Researcher: The target is a bacterial trimethylamine corrinoid protein: MIEQGVVESAGQCLIKGSKEEAVSLARQVIDGGADPVELMNLAFIPAINEVGDRFGRGQLFLPELITAADAMKAVTDVVNEVLSATTTVRSNKGTILIATVKGDVHDIGKCIVTSLLQANGFRVHDIGRDIDTEKIVEQAVQHDVDIIGTSALLTTTMPRQKELEELLKAKGLREKFKTMVGGAPVTPRWAQRIGADAYAEDAQDGVRKAEQLLAIAVS

The starting design is a 65-residue minibinder: RRRLSPEELERRFQRFMEALGGKAASLFFNAMSPESARRLRAALFAQIARNPEEFEREIERYRRQ

Modelled complex:
């Protein structure tokens, strides 16, 4: 159970950019029996969203953004460590390939989206960043995945998501896989335009959409 | 009167994402709501366009600390 005091403390830790305090809070709450997934969903994800909103409104500045990001990364590492140690059973929910498209330098390997998918019973193959479209298809076939998830964080790399849709069709594989797209510049209209099966607006929505794509009941 | 092209803005934005260590920046954008992420990106682009050299100096200063 995540109490409101924890929610408020998480917000303050990230706004202050206090990595040590954020990690200490996370470990204390988890050691006290809290579900690491609930801690992320109810406390730290809202906290990082508030940091971003304040920066966008001009109420925080670049130094605070950088230190908040560092603190959030440290908390995510703690949560991922705990989830790995408690061994999420290889799930029957499905298998998801995650990649950041070619030309994008972001690493989503041990990021929150992978942790949330794993915690919710999905098997995740994170093949990294800057991945060619051909390689994405090759890996999807090799691992017999159910869903191919891609992120693009630049408007100049978004076309690679369309390229994936076209390549799957050209190879006669489009019906074998569901596709899910995300990333800051990505929109529902873009997803619809390229023929992707789902748009994931954030990490939490990525879990919901994956469950919907595979017709899995939400618990 | 000089204006950065869209390609130049994207290139400098990519440099910013690299300076944050990639992984931390990915957590920001992957964890944020779509509205917050769009505002953050727009704010960063506006800062780059306003004074690209000062933006780069601020990032470098914090990286060295």
């Amino acid at each position: 159970m995540i109490e409101q005091g924890v929610v408020e403390s998480a917000g303050q830790c990230l706004i202050k950019g206090s990595k040590e305090e954020a990690v200490s809070l996370a470990r204390q709450v988890i050691d006290g029996g809290a579900d690491p997934v609930e801690l992320m969903n109810l406390a730290f994800i809202p906290a990082i969203n508030e940091v971003g909103d304040r920066f966008g409104r001009g109420q925080l500045f670049l130094p605070e953004l950088i230190t908040a990001a560092d603190a959030m990364k440290a908390v995510t590492d703690v949560v991922n460590e705990v989830l790995s140690a408690t061994t999420t059973v290889r799930s029957n929910k499905g298998t998801i390939l995650i990649a950041t498209v070619k030309g994008d330098v972001h690493d989503i390997g041990k990021c929150i989206v992978t942790s949330l998918l794993q915690a919710n019973g999905f098997r995740v193959h994170d093949i990294g960043r800057d991945i060619d479209t051909e390689k994405i298809v090759e890996q999807a076939v090799q691992h017999d995945v159910d869903i191919i998830g891609t992120s693009a964080l630049l408007t100049t790399t978004m076309p690679r998501q369309k390229e994936l849709e076209e390549l799957l069709k050209a190879k006669g594989l489009r019906e074998k896989f569901k596709t899910m797209v995300g990333g800051a510049p990505v929109t529902p209209r873009w997803a619809q335009r390229i023929g992707a099966d789902a748009y994931a607006e954030d990490a939490q929505d990525g879990v919901r959409k994956a469950e919907q794509l595979l017709a899995i009941a939400v618990s | 009167r000089r204006r950065l092209s869209p390609e130049e803005l994207e290139r400098r934005f990519q440099r910013f994402m690299e300076a944050l260590g990639g992984k931390a920046a990915s957590l920001f954008f992957n964890a944020m709501s779509p509205e917050s992420a769009r505002r953050l990106r727009a704010a960063l682009f506006a800062q780059i366009a306003r004074n690209p050299e000062e933006f780069e100096r601020e990032i470098e200063r914090y990286r060295r600390q």

How does it sit?

Modeller: The structures and binding outcomes here are all computed estimates, with nothing measured. The binder's first helix lies against target loops carrying V105, H106 and L154 to T156. Its second and third helices put F28, L40 and L44 on a hydrophobic patch formed by target I48, F55, L65 and A69, while its fourth covers target L62, P63 and I66. Each trial starts from the running best, and replacements carry forward only if they improve on it.

Researcher: The first trial is A25→L + E58→Y. Binder A25 grazes target H106, and E58 rests on target L62. What happens?

Modeller: Predicted affinity is about the same, so neither is kept. L25 reaches target L65, and Y58 covers target L62 and P63, but the added packing brings no evident net benefit.

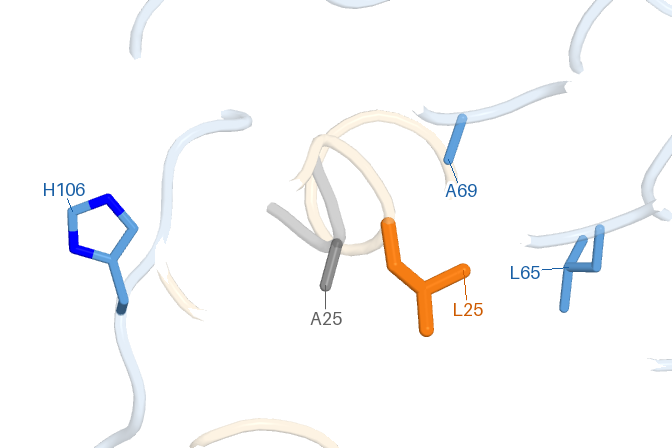
A25→L is shown with the old side chain in gray, the new one in orange, and target L65, A69 and H106 in blue. These views use one predicted model apiece and draw its polar contacts as dashes; some don't hold up in repeat predictions, and the text doesn't count them.

Researcher: What about R38→K, in the third helix, where the arginine only brushes target A184?

Modeller: Computed binding holds roughly level. The lysine cannot be placed reliably, but it preserves the charge at a lightly engaged position, which may be why little changes.

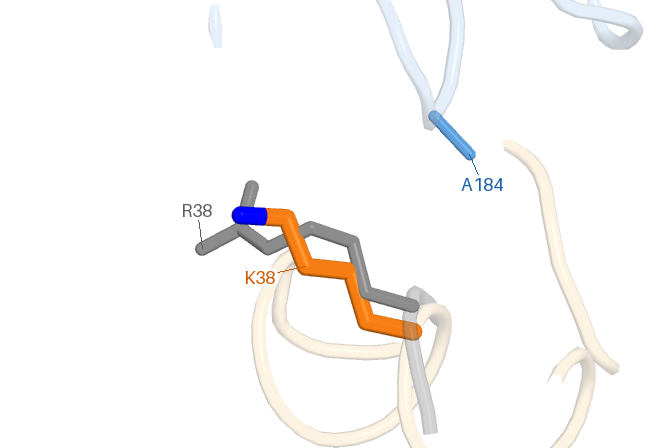
R38→K appears beside target A184.

Researcher: Next is E10→L + F16→Y + E18→L, along the first helix. E10 hydrogen-bonds to target T155, F16 touches target L62, and E18 touches target V105.

Modeller: This is predicted to bind worse, and its pose is uncertain. Leucine cannot make the hydrogen bonds of E10, a plausible cost, though any of the three replacements could contribute.

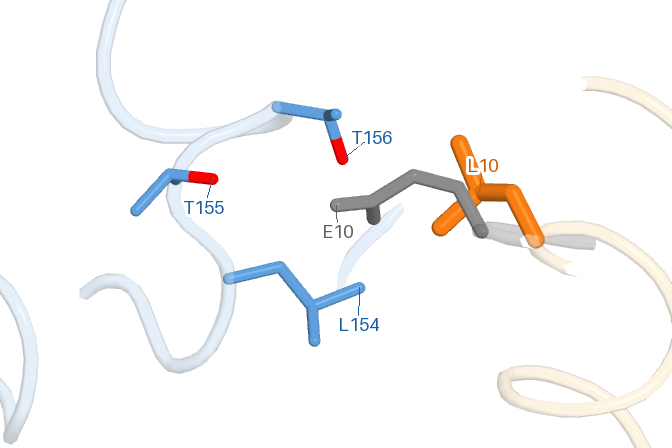
E10→L is drawn with target L154, T155 and T156.

Researcher: And K23→E? That second-helix lysine makes only glancing contact with target K73.

Modeller: Predicted affinity increases, and E23 joins the running best. The glutamate forms salt bridges with target K73 and K110. Reversing the charge beside these lysines probably turns repulsion into attraction.

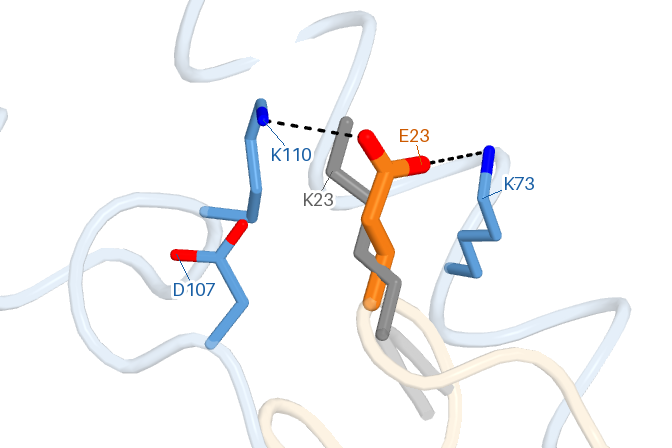
K23→E is shown near target K73, D107 and K110.

Researcher: How does E7→P + F29→W fare? Binder E7 has no lasting contact, while F29, in the second helix, leans on target L153.

Modeller: It scores below the running best. P7 also stays unengaged, W29 meets target C111, G182 and G183, and the binder shifts, losing the E23 salt bridges. The larger ring may force that movement, although proline could also disturb the first helix.

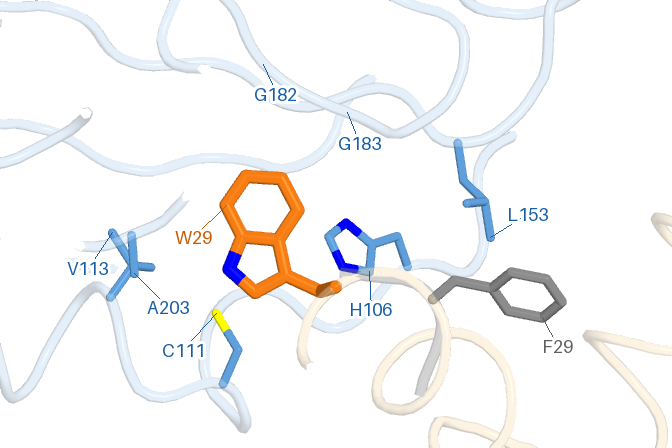
F29→W appears among target residues including C111, L153, G182 and G183.

Researcher: What of E10→T alone? In the running best, E10 hydrogen-bonds to the backbones and side chains of target T155 and T156.

Modeller: Computed binding goes down sharply, with no dependable pose. Threonine is shorter and uncharged, so it probably cannot stand in for a carboxylate that accepts hydrogen bonds across this loop.

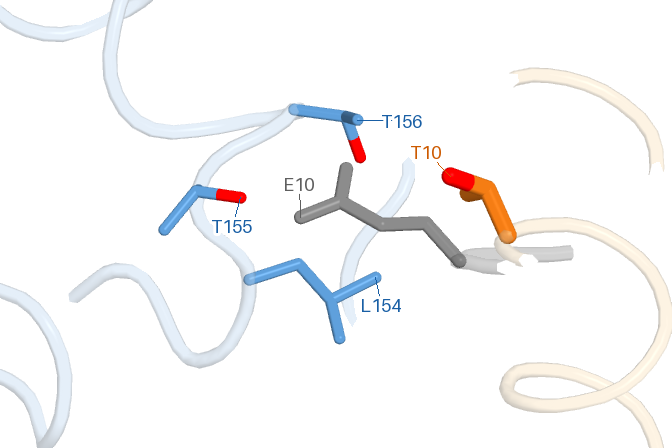
E10→T is pictured with target L154, T155 and T156.

Researcher: Then E18→P + A24→Y. Binder E18 lies against target V105, and A24 against target A69 and K73.

Modeller: The pair is far inferior by the score. No reliable structure shows why, but proline may break the first helix, and tyrosine may be too large for the space alanine occupies.

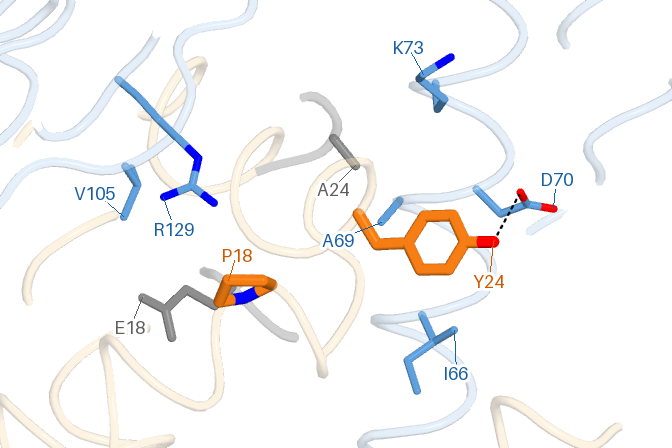
A24→Y and E18→P are shown with target residues including A69, K73 and V105.

Researcher: What about S26→N + L27→Q in the second helix? S26 hydrogen-bonds to the backbone of target D107, and L27 contacts target K73, T76 and C111.

Modeller: Predicted affinity decreases. The new contacts are unclear; asparagine might spoil the serine's hydrogen-bond geometry, or glutamine might bury a polar group without a partner.

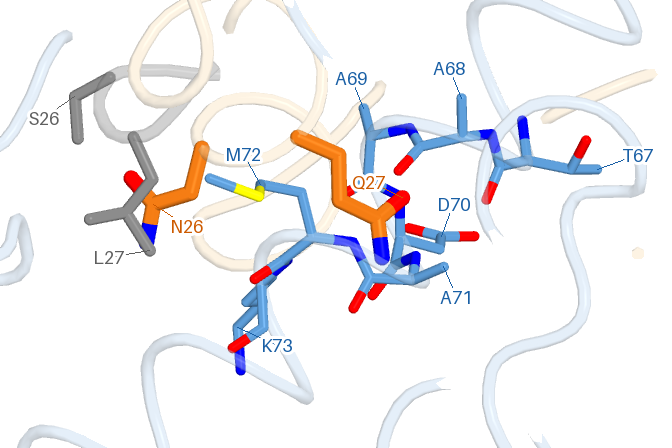
L27→Q and S26→N are laid onto the earlier design's pose, near target A69, M72 and K73.

Researcher: Next comes L27→A + F28→L. L27 has those same neighbours, and F28 sits on target I48, L65 and A69.

Modeller: Computed binding goes up greatly, and both carry forward. A27 touches target M72 and K73, while L28 keeps the phenylalanine's partners. Binder G22 gains a backbone hydrogen bond with target D107, and M17 reaches target V105 and L154, though E23 loses its bridge to target K110. Smaller nonpolar side chains may let the helix settle better, but their separate effects are unknown.

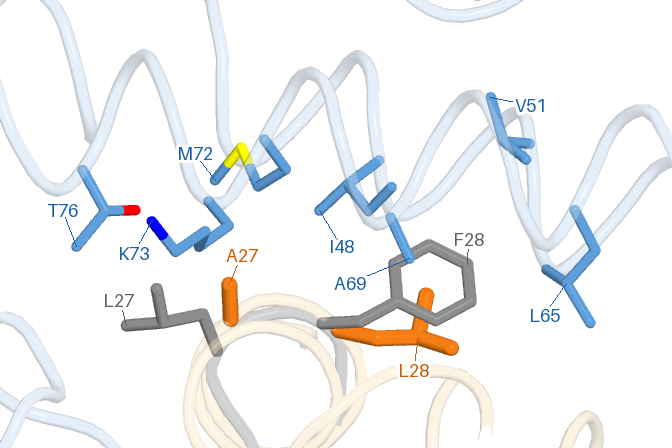
L27→A and F28→L appear with target I48, L65, A69, M72 and K73.

Researcher: And E23→R + F29→Y? E23 bridges to target K73 but also lies near target D77 and D107; F29 rests on target L153.

Modeller: That scores far below the running best. R23 touches target K73 without a salt bridge, Y29 adds target A184, and binder E10 loses part of its hold. Restoring a positive charge beside the target lysines is a likely cost, though the tyrosine may share responsibility.

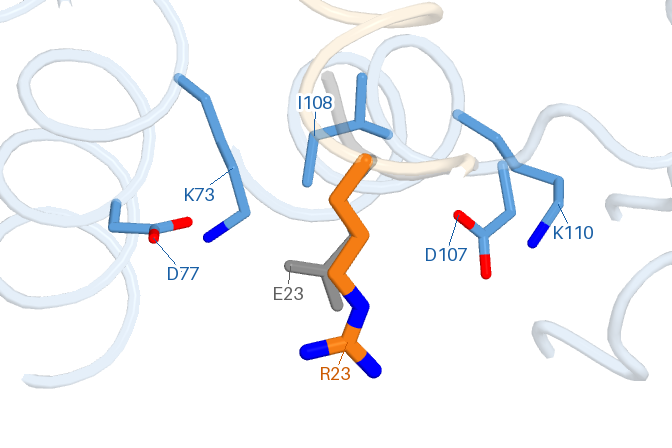
E23→R is drawn near target K73, D77, D107 and K110.

Researcher: What does E10→Q + Y62→R do? E10 bonds to target T155 and T156, and Y62, in the fourth helix, touches target I66.

Modeller: Predicted affinity decreases steeply. R62 keeps that contact and bridges to target D70, but Q10 makes no stable contact, and other first-helix packing loosens. Glutamine has nearly glutamate's shape, which suggests the loop needs the charged acceptor as well as the reach.

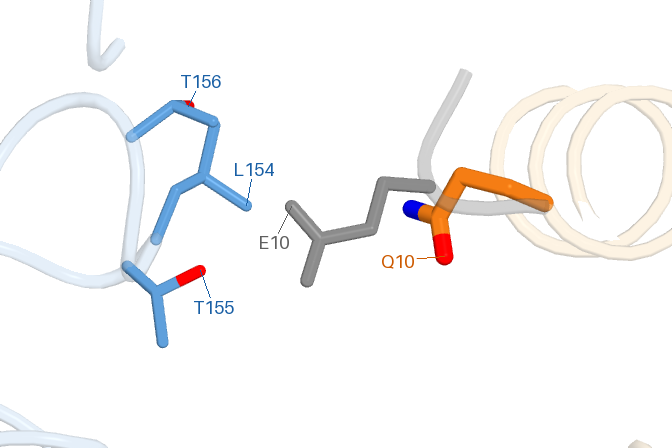
E10→Q is shown beside target L154, T155 and T156.

Researcher: Now L28→R + L44→E. Both leucines touch target L65, with L28 also on target I48 and A69, and L44 on target F55.

Modeller: The variant is predicted to bind far worse, and its placement is unresolved. Charged groups are costly to strip of water, so this hydrophobic patch probably accommodates them poorly.

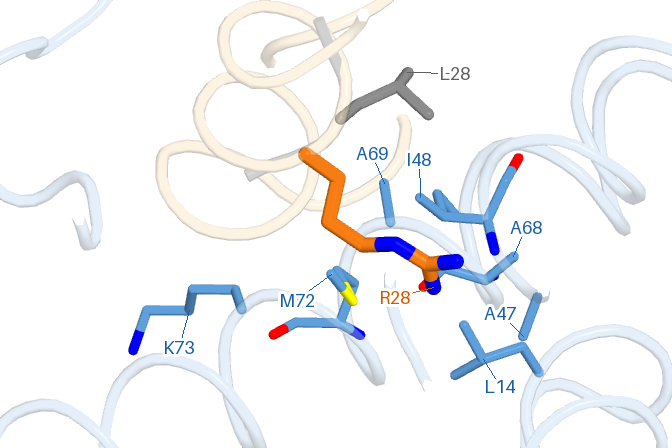
L28→R is overlaid on the earlier design's pose, with target I48, A69 and M72 nearby.

Researcher: How about R41→E? This third-helix arginine hydrogen-bonds to the backbone of target L153.

Modeller: Computed binding goes down a long way. E41 finds no steady partner, the pose moves, and binder E10 loses its bonds to target T155. Arginine can donate a hydrogen bond to a backbone carbonyl and glutamate cannot, so R41 may help align the binder on this loop.

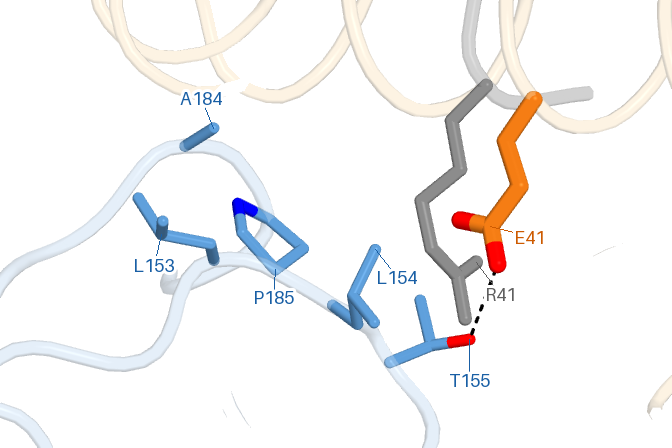
R41→E appears with target L153, L154, T155, A184 and P185.

Researcher: Next is G22→A + R38→F + R41→P. G22 bonds backbone to backbone with target D107, R38 skims target A184, V186 and Y199, and R41 holds target L153.

Modeller: By the score it is far inferior, and no trustworthy pose emerges. Proline removes the R41 hydrogen-bond donor and may distort the third helix, although the other replacements cannot be ruled out.

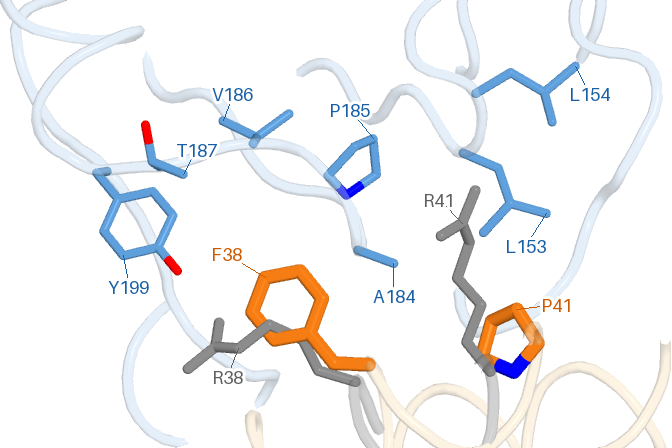
R38→F and R41→P are pictured with target residues including L153, A184, V186 and Y199.

Researcher: What about F16→Q + L20→V + L28→F? F16 covers target L62, L65 and I66; L20 touches target I66; L28 sits on target I48, L65 and A69.

Modeller: There is a large decrease in predicted affinity. V20 and F28 keep those contacts, with F28 adding target V51, but Q16 disengages and binder M17 loses packing. Removing the aromatic ring from a hydrophobic surface probably hurts, and renewed bulk at binder position 28 may too.

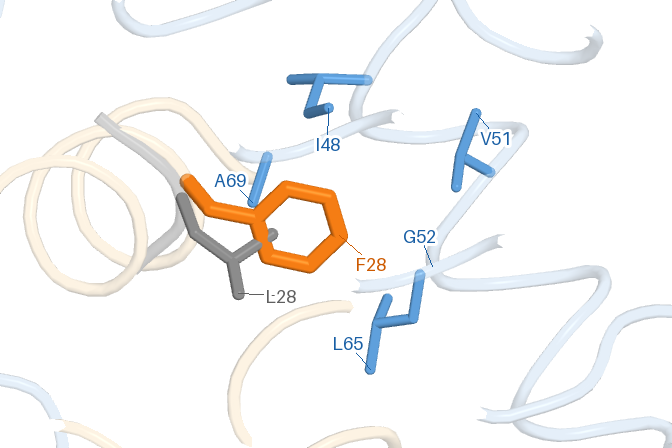
L28→F is shown among target I48, V51, G52, L65 and A69.

Researcher: And G22→P + P34→G? G22, early in the second helix, has its backbone bond to target D107; P34, early in the third, touches target E201.

Modeller: This scores above the running best and takes its place. P22 keeps the bond and adds packing against target H106 and R129. The backbones of G34 and E35 hydrogen-bond to target E201, and binder N30 gains target C111 and S151. Proline often suits a helix's start, but it lacks the backbone NH that glycine can offer, so each replacement may fit its own setting.

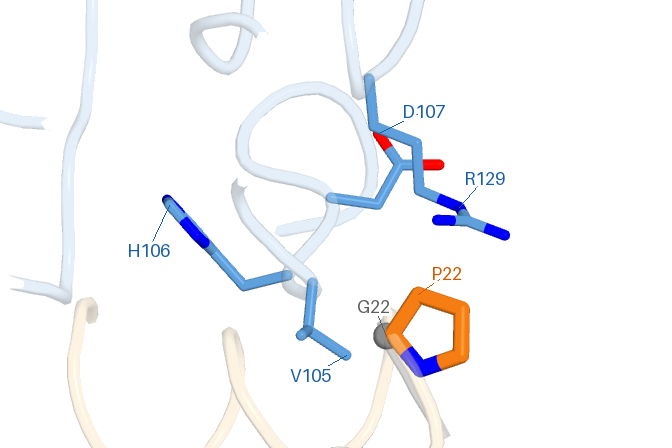
G22→P is drawn with target V105, H106, D107 and R129.

Researcher: How does L44→I + Q47→F + Y62→R fare? L44 contacts target F55 and L65, Q47 grazes target F55 and L62, and Y62 lies on target P63 and I66.

Modeller: It is predicted to bind better, and all three are kept. I44 retains the leucine's partners, F47 packs against target F55 and L62, and R62 touches target I66 while bridging to D70. Fuller hydrophobic cover and the salt bridge may outweigh E10 losing its bonds to target T156. R62 also appeared in the much poorer Q10 variant, so it guarantees no gain.

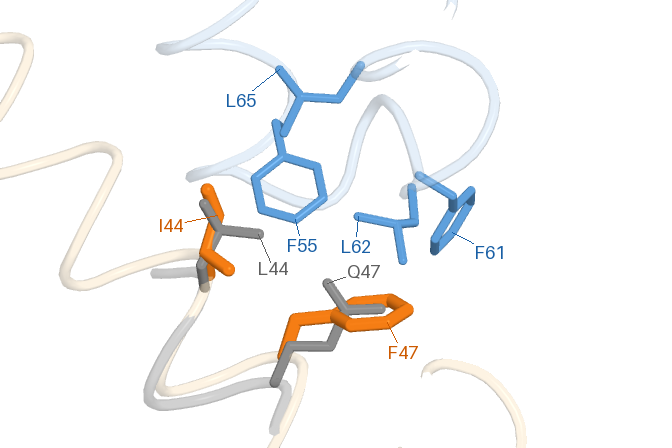
L44→I and Q47→F appear with target F55, F61, L62 and L65.

Researcher: Which design is best overall?

Modeller: That one, which has a confidently modelled interface and scores far above the start. It carries G22→P + K23→E + L27→A + F28→L + P34→G + L44→I + Q47→F + Y62→R, giving: RRRLSPEELERRFQRFMEALGPEAASALFNAMSGESARRLRAAIFAFIARNPEEFEREIERRRRQ

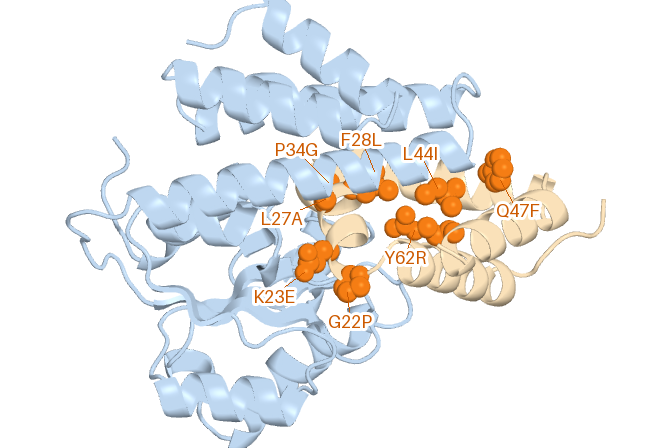
The final complex shows the target in pale blue and the binder in pale orange, with side chains that differ from the start as orange spheres.

Researcher: So what does this target want from a binder?

Modeller: The predictions favor glutamate at binder position 10 for the target T155 loop, arginine at 41 for the target L153 backbone, and glutamate at 23 beside target K73 and K110. Single replacements support each of these.

The other preferences rest on combined replacements. Nonpolar binder residues F16, L20, L28, I44 and F47 cover the target's hydrophobic helical surface, with small alanines at 24 and 27. Binder P22 and G34 offer backbone hydrogen bonds to target D107 and E201, and R62 pairs with target D70.

The predictions argue against polar or charged groups on that hydrophobic surface, a positive charge at binder position 23, extra bulk at 24 and 27 to 29, and proline within the first or third helix.